# Mutating a nanobody against a bacterial DUF4177 domain-containing protein

The target is a bacterial DUF4177 domain-containing protein: MHDICVPIPHFKDNEIAEVEIKIGDKRSSFNFRVESFSWEFSDSDFSEVPIEQKIAHLRNNIESYDKGWELVQIFTPPQGSKYIQVLFRQRKLKE

The starting nanobody, numbered sequentially along its chain: EVQLLESGGGLVQPGGSLRLSCAASGRTNGIFTMAWFRQAPGKERELVSEIYPLDYANYADSVKGRFTISRDNSKNTLYLQMNSLKPEDTAVYYCNAIEYFGRSSSRYWGQGTLVTVSS

Here is the predicted structure of the unmutated complex.
């Protein structure tokens, strides 16, 4: 059994990447999107927010996200980034 | 939108206690920070205390050890327990929430509840 990894090409916020995987006669289709959530919280009145609070907020955002989308990856934010990005996947249903 | 409604203010003698409540309603799932502010007559509004998702709390130096912020997530209600009240604590107390939703943030205020500490 062999696995392959193919990078998803860069795409813009608010875009959905459609991916079809064909192995023999079997096809699987997915939608991918990236969500951006707040990470810096500069609107707070106190100067620093402990990292545990930021992680809790991120978890709440992910857990409350549309259940039709599943978590794939959380991207490490660049130093000083205001946002943290999360990759979601949705299996396309045939009608 | 988030709506905030304070209650629990009143007249109390020095050394007394009050518990303020703030009921949050509407779209509350993006609220990151809730806080109490106060404004005394002739003064600017000042931060009293704030609370974060894991109940981490900060307090102004003037109220540390006397006031306790807390919340009940099942009721979407924020509390401020005020003990050992002083005349200097006389003010209108305001509930505040900061919502972070996606890339956006919004700050919401209640209408305030008056606390008077006097003999």
């Amino acid at each position: 059994m062999h696995d392959i990894c193919v990078p998803i090409p860069h795409f813009k916020d608010n875009e959905i990447a459609e991916v079809e995987i064909k192995i023999g006669d079997k096809r699987s289709s997915f939608n991918f999107r990236v969500e951006s959530f707040s990470w810096e919280f500069s609107d707070s009145d106190f100067s620093e927010v402990p990292i545990e609070q930021k992680i809790a907020h991120l978890r709440n955002n992910i857990e409350s996200y549309d259940k039709g989308w599943e978590l794939v990856q959380i991207f490490t934010p660049p130093q000083g980034s205001k946002y943290i990005q999360v990759l979601f996947r949705q299996r396309k249903l045939k009608e | 939108e988030v709506q905030l409604l304070e209650s629990g203010g009143g007249l109390v003698q020095p050394g007394g206690s009050l518990r303020l409540s703030c009921a949050a309603s509407g779209r509350t799932n993006g609220i990151f920070t809730m806080a109490w502010f106060r404004q005394a007559p002739g003064k600017e509004r000042e931060l009293v205390s704030e609370i974060y998702p894991l109940d981490y709390a900060n307090y102004a130096d003037s109220v540390k050890g006397r006031f306790t912020i807390s919340r009940d997530n099942s009721k979407n209600t924020l509390y401020l327990q005020m003990n050992s009240l002083k005349p200097e604590d006389t003010a209108v107390y305001y509930c505040n929430a900061i919502e972070y939703f996606g890339r956006s943030s919004s700050r919401y205020w209640g209408q305030g509840t008056l606390v008077t500490v006097s003999s």

Every structure and binding effect described here is a computational prediction, not a measurement.

## Step 1: S104D

The model suggests that S104D, in CDR3, leaves affinity for the target about where it was. Serine and aspartate both only graze target S38, so the added charge has little to act on. The starting design remains the current lead.

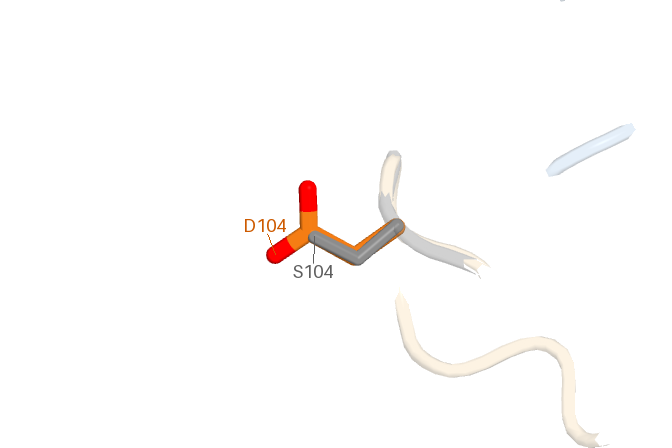
S104D, with no target residue near enough to draw; close-ups show old side chains in gray, new ones in orange and target residues in blue. Here and below, any dashes link polar atoms that lie close in one sampled model; the discussion ignores those that don't recur across predictions.

## Step 2: F32L, Y56D and G102L

Relative to the current lead, F32L, Y56D and G102L together make a poorer predicted binder. In the lead, F32 of CDR1 rests against target F41, V49, Q53 and H57, while Y56 of CDR2 covers target P50 and Q53. G102 of CDR3 hydrogen-bonds through its backbone to target S38. The variant has no reliably modelled binding position, so the cause cannot be traced, and the set is dropped.

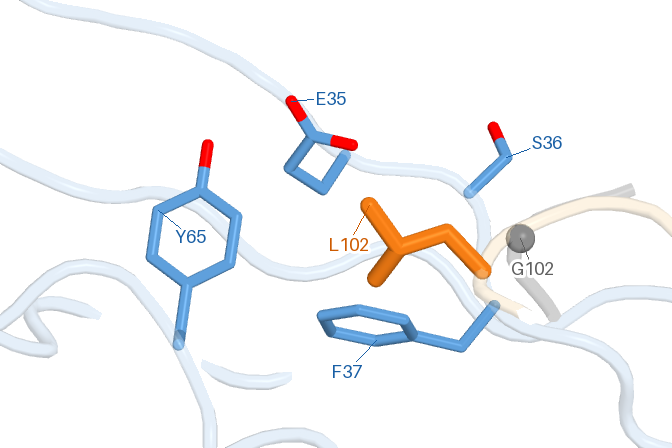
G102L beside target E35, S36, F37 and Y65.

## Step 3: T33V

Predicted binding, given T33V in CDR1, rises sharply. Neither threonine nor valine holds a steady contact with the target here, and the gains appear elsewhere. Binder N29 now hydrogen-bonds to target S64, and the backbone of binder Y100 to target H57 and N61, all helical residues. Replacing a hydroxyl with a methyl group may help the binding loops settle against that surface, an indirect effect. T33V is carried forward.

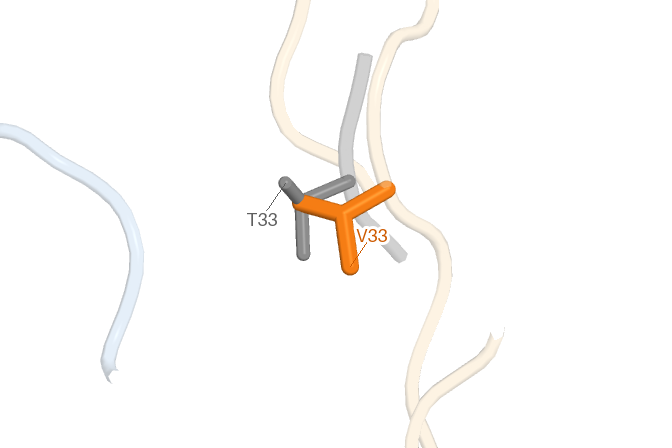
T33V, with no target residue within drawing distance.

## Step 4: P53Q, D55N and R107Y

According to the prediction, P53Q, D55N and R107Y make the nanobody worse at holding the target. In CDR2, the new glutamine hydrogen-bonds to target Q53 and H57 and lies against A56, all of which proline only brushed. Position 55 loses its faint touch on target Q53. In CDR3, tyrosine still hydrogen-bonds to target D43 but cannot maintain arginine's salt bridge to D45, and the backbone bond from binder Y100 to target H57 also goes. The lost charge pair or the loss of proline's rigidity could outweigh the new bonds. None of the mutations is kept.

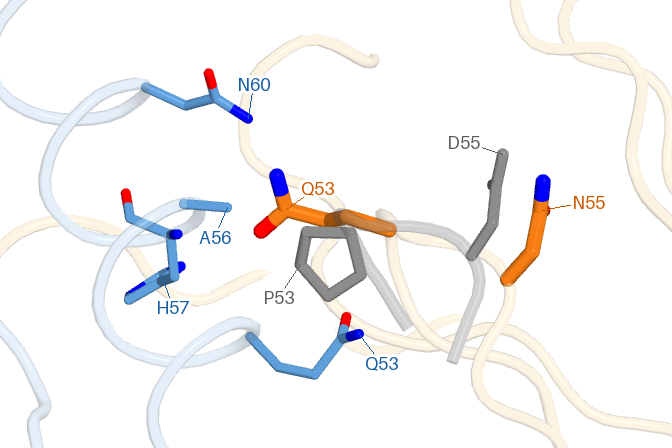
P53Q and D55N with target Q53, A56, H57 and N60.

## Step 5: P53D, F101T and R107K

The model suggests that P53D, F101T and R107K leave affinity far lower than before. No dependable complex emerges, so only the old contacts offer clues. Aspartate brings another negative charge toward an acid-rich target, and threonine removes the CDR3 ring that leans on target N61. Lysine keeps the positive charge but lacks the broad guanidinium group with which arginine engages target D43 and D45. Any of these could contribute, and the lead is unchanged.

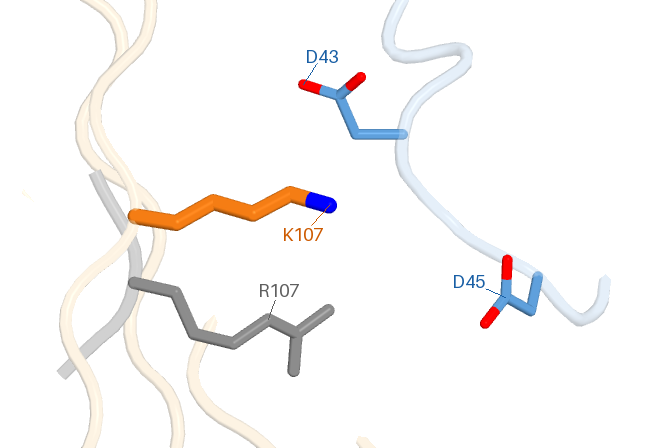
R107K near target D43 and D45.

## Step 6: Y52F

Against the current lead, Y52F in CDR2 yields a poorer predicted binder. Both rings sit on target V49 and Q53, so local packing does not explain the loss. Farther away, the hydrogen bonds that arrived with T33V disappear, and binder N29 bonds to target N60 instead. The tyrosine hydroxyl may help position the nanobody as a whole; it does bond to target S44 in the starting design, though not in this lead. Y52 stays.

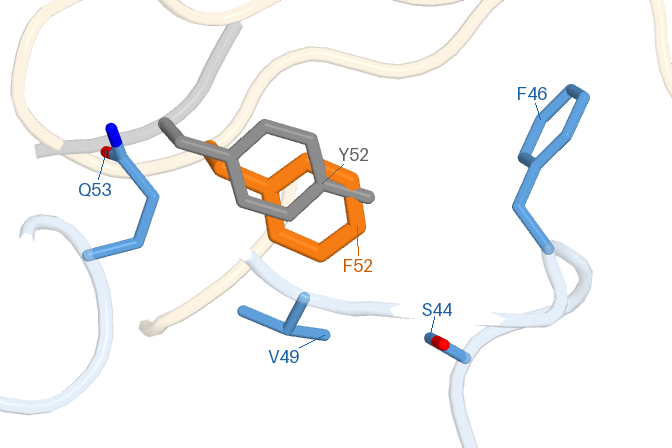
Y52F among target S44, F46, V49 and Q53.

## Step 7: F32Y

With F32Y, computed binding stays roughly level. Tyrosine retains target F41 and H57 but gives up V49 and Q53. Meanwhile, binder Y52 hydrogen-bonds to target S44 and binder P53 settles against target Q53. These shifts may offset one another, and the mutation is not adopted.

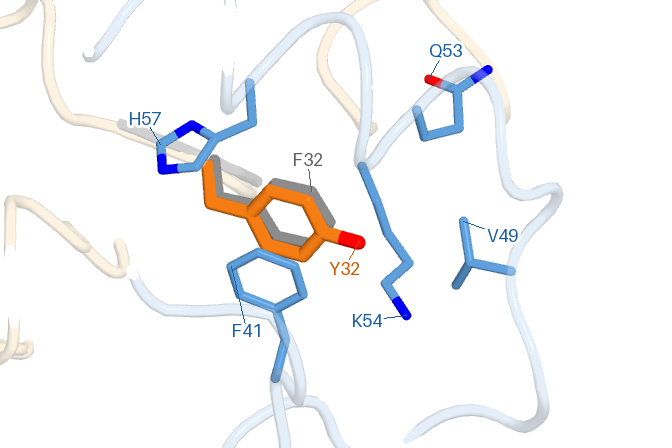
F32Y with target F41, V49, Q53, K54 and H57.

## Step 8: Y100M

According to the prediction, Y100M in CDR3 makes the nanobody no better or worse at holding the target. Methionine preserves the packing against target S38 and F41 and the backbone bonds to H57 and N61. It loses tyrosine's packing with H57 and its hydrogen bonds to the target backbone at F41, D43 and S44, while binder V33 and I98 close in on F41. Hydrophobic bulk thus seems to matter more here than the hydroxyl. The lead keeps Y100.

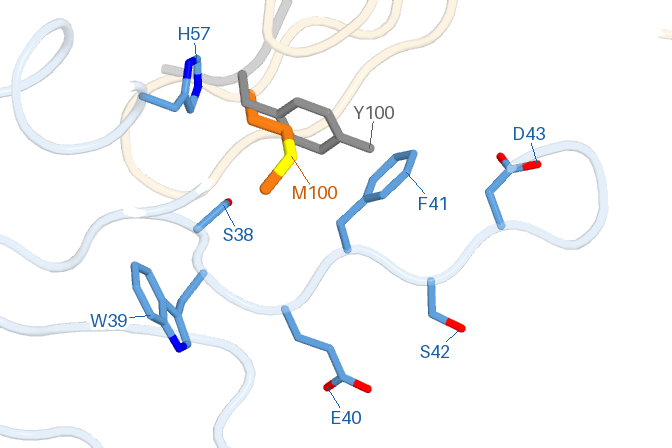
Y100M beside target S38, W39, E40, F41, S42, D43 and H57.

## Step 9: F32L

The model suggests that F32L alone leaves affinity higher than before. Leucine keeps target F41, V49 and H57 and releases Q53. Around it, the backbone of binder G30 bonds to target H57, binder P53 meets that same histidine, and binder N58 bonds to target S47. Binder Y100 no longer packs with H57, and binder G102 loses a bond to target N61. A smaller, still nonpolar side chain plausibly lets its neighbours approach more closely than either aromatic ring allows. F32L joins T33V in the lead.

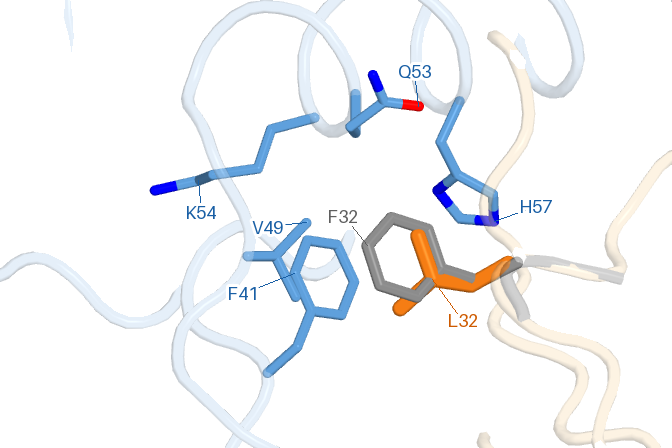
F32L with target F41, V49, Q53, K54 and H57.

## Step 10: L32N, Y100S and R107T

Relative to the current lead, L32N, Y100S and R107T make a far poorer predicted binder. Asparagine still meets target F41 and H57 but loses V49. Serine gives up the packing and backbone bonds of Y100, and threonine forfeits the salt bridges to target D43 and D45. The nanobody shifts on the target, bringing binder V33, Y52 and P53 onto F41. Hydrophobic cover and charge pairing are removed together, so their shares of the loss cannot be separated. The set is discarded.

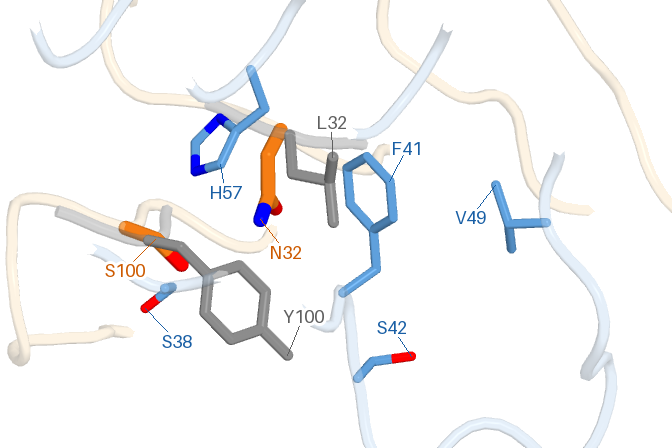
Y100S and L32N with target S38, F41, S42, V49 and H57.

## Step 11: G102L

Given G102L alone, predicted binding rises. The backbone-to-backbone pairing with target S38 survives, and leucine adds packing against target E35 and F37 on the strand and Y65 in a nearby loop. It probably covers a largely aromatic surface that glycine leaves bare. G102L is carried forward.

Both F32L and G102L have now helped individually, which casts suspicion on Y56D in step 2. That mutation is not tested alone, however, and step 2 lacks T33V.

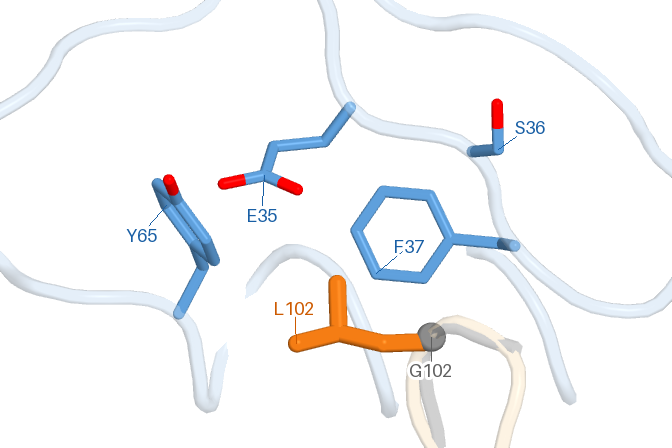
G102L next to target E35, S36, F37 and Y65.

## Step 12: I98V

According to the prediction, I98V in CDR3 leaves the hold on the target much the same. Valine reaches target F46 as isoleucine does, so the extra carbon appears dispensable. Binder E50 gains a bond to the backbone of target S47, and binder R107 lies against target D45 and F46, without clear benefit. The lead is unchanged.

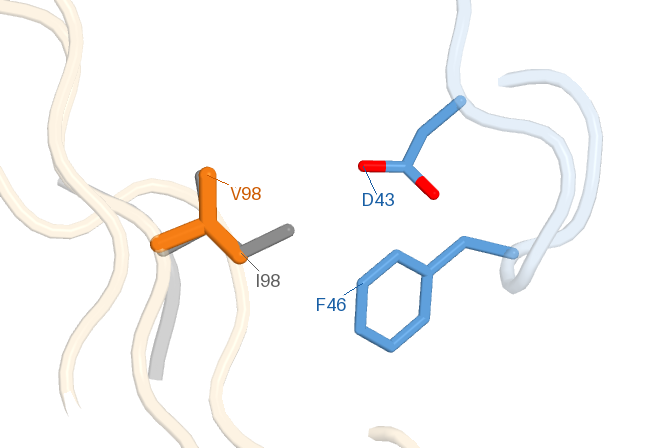
I98V near target D43 and F46.

## Step 13: Y52I

The model suggests that Y52I leaves affinity far lower than before. Tyrosine lies across target V49 and Q53, whereas the isoleucine variant cannot be placed on the target with confidence. A short, branched side chain probably cannot replace the flat ring. Since phenylalanine also falls short, both ring and hydroxyl seem to count, and Y52 is retained.

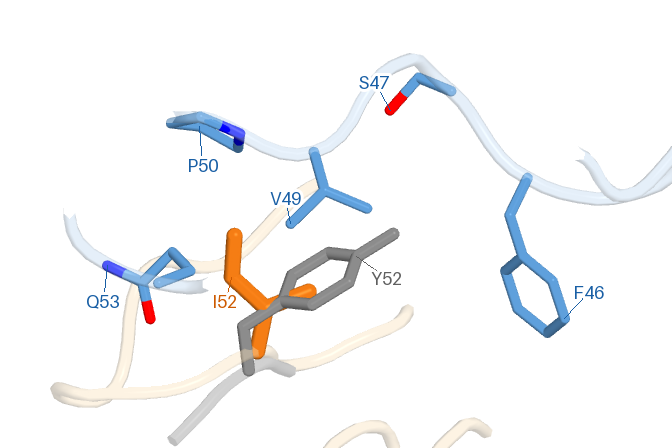
Y52I, laid onto the earlier design's pose, with target F46, S47, V49, P50 and Q53.

## Step 14: F101Y

Compared with the current lead, F101Y gives an essentially equivalent predicted binder. The ring stays against target N61 but slips away from S64, and the added hydroxyl finds no steady partner. The mutation is not adopted at this step.

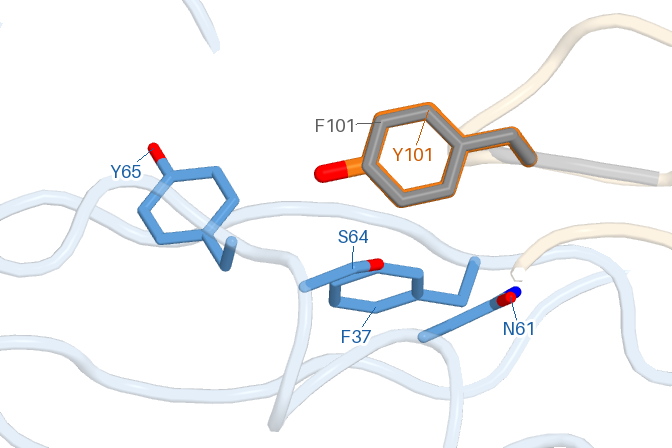
F101Y with target F37, N61, S64 and Y65.

## Step 15: L32F, L102G and S104D

With L32F, L102G and S104D, computed binding drops. Phenylalanine regains target Q53, but binder G30 and P53 lose their hold on target H57. Glycine keeps the backbone pairing with target S38 and adds a bond to N61, yet surrenders the packing against E35, F37 and Y65. Position 104 again only skims S38. The result is consistent with undoing two favorable mutations, and both leucines stay in the lead.

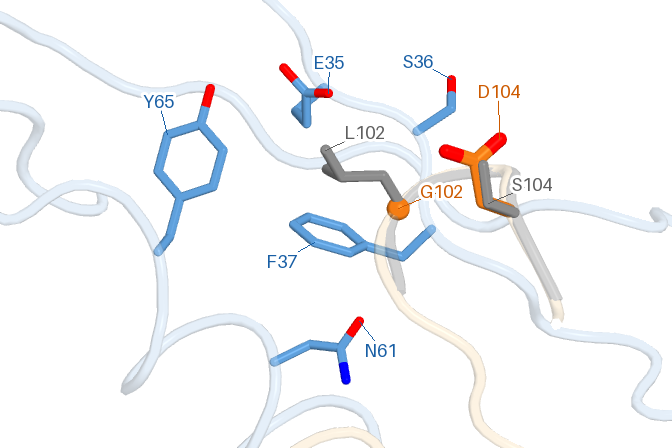
L102G and S104D with target E35, S36, F37, N61 and Y65.

## Step 16: D55N, N96S and R107Q

According to the prediction, D55N, N96S and R107Q make the nanobody worse at holding the target. Position 55 remains marginal to target Q53, and position 96 of CDR3 loses only a glancing contact with target F46. The conspicuous change is at 107, where neutral glutamine abandons the salt bridges to target D43 and D45. That is the likeliest cause, although it is not isolated. The lead stands.

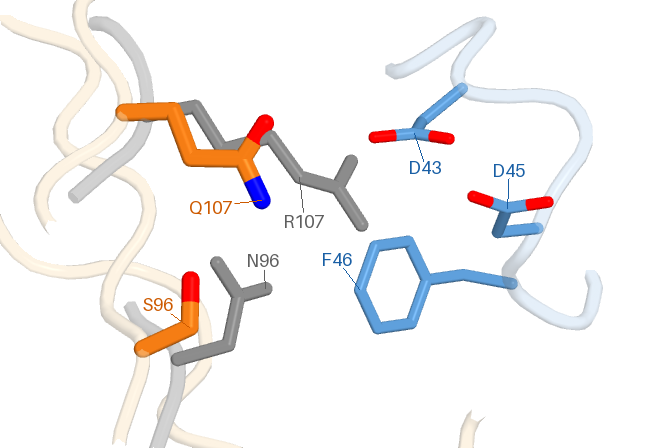
R107Q and N96S near target D43, D45 and F46.

## Step 17: D55Y

The model suggests that D55Y leaves affinity about where it was. Tyrosine, like aspartate, hardly reaches target Q53, so this CDR2 position appears peripheral. Binder P53 and F101 lose some packing against the helix, at no evident cost. D55 is retained.

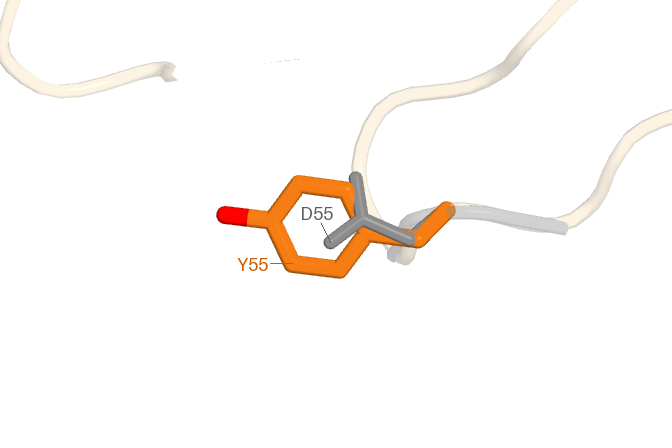
D55Y, with no target residue close enough to draw.

## Step 18: G30N, I98V and F101Y

Relative to the current lead, G30N, I98V and F101Y make a better predicted binder. In CDR1, asparagine preserves glycine's backbone bond to target H57, lies against N61 and hydrogen-bonds to N61 and S64. Valine keeps target F46, while tyrosine rests on target N61 and S64 and now bonds to the backbone of S64. Binder N29 loses its own bond to S64, and binder L32 and P53 lose some packing.

I98V and F101Y are each neutral alone, which points toward G30N, whose amide suits this polar helix face. The mutations may also cooperate, and all three are kept.

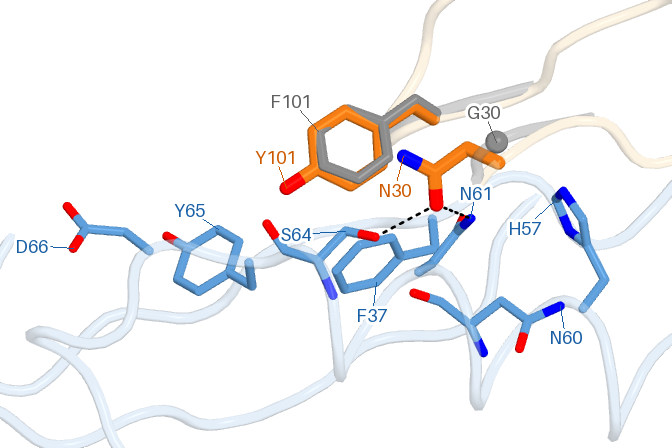
F101Y and G30N with target F37, H57, N60, N61, S64, Y65 and D66.

## The resulting design

The best design overall carries G30N, F32L, T33V, I98V, F101Y and G102L. It is predicted to bind far better than the starting nanobody, with a confidently modelled interface.

Its sequence is: EVQLLESGGGLVQPGGSLRLSCAASGRTNNILVMAWFRQAPGKERELVSEIYPLDYANYADSVKGRFTISRDNSKNTLYLQMNSLKPEDTAVYYCNAVEYYLRSSSRYWGQGTLVTVSS

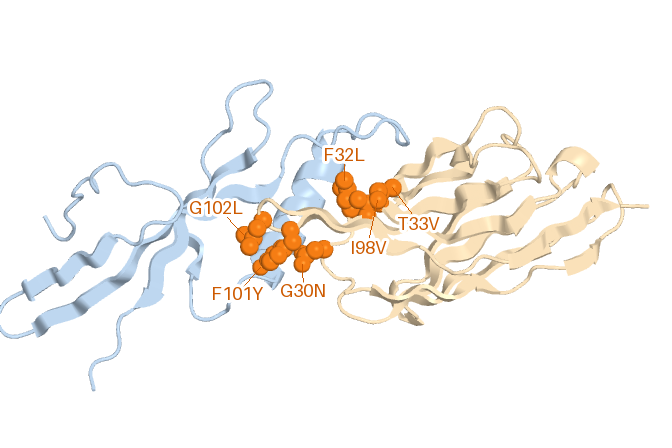
The whole final complex, with the target in pale blue, the binder in pale orange and side chains that differ from the start as orange spheres.

## What this target wants from a binder

The predictions favor nonpolar cover for the target's loop residues F41, F46, V49 and P50. Against F41, leucine does better than an aromatic ring at binder position 32, and position 100 accepts tyrosine or methionine. Target F46 is surrounded by binder V33, A35, V98 and the framework residues F37 and L47. Valine is strongly preferred to threonine at 33, apparently for indirect reasons. Binder Y52 and Y56 cover target V49 and P50 and, with L54, the helical Q53.

Along the polar helix face, the models favor backbone hydrogen bonds to target H57 and N61, with asparagine at binder position 30 and tyrosine at 101 together engaging N61 and S64. At the target strand, position 102 does best pairing its backbone with S38 while a leucine covers E35, F37 and Y65. Arginines complement the acidic loops, binder R103 pairing with target D13 and binder R107 with D43 and D45.

The predictions argue against replacing binder Y52, even with phenylalanine, or returning position 102 to glycine. They also caution against small polar residues at 32 and 100 and against replacing P53, Y56 or R107, although that evidence comes only from combined mutations. The changes tried at the peripheral positions 55 and 104 bring no predicted gain.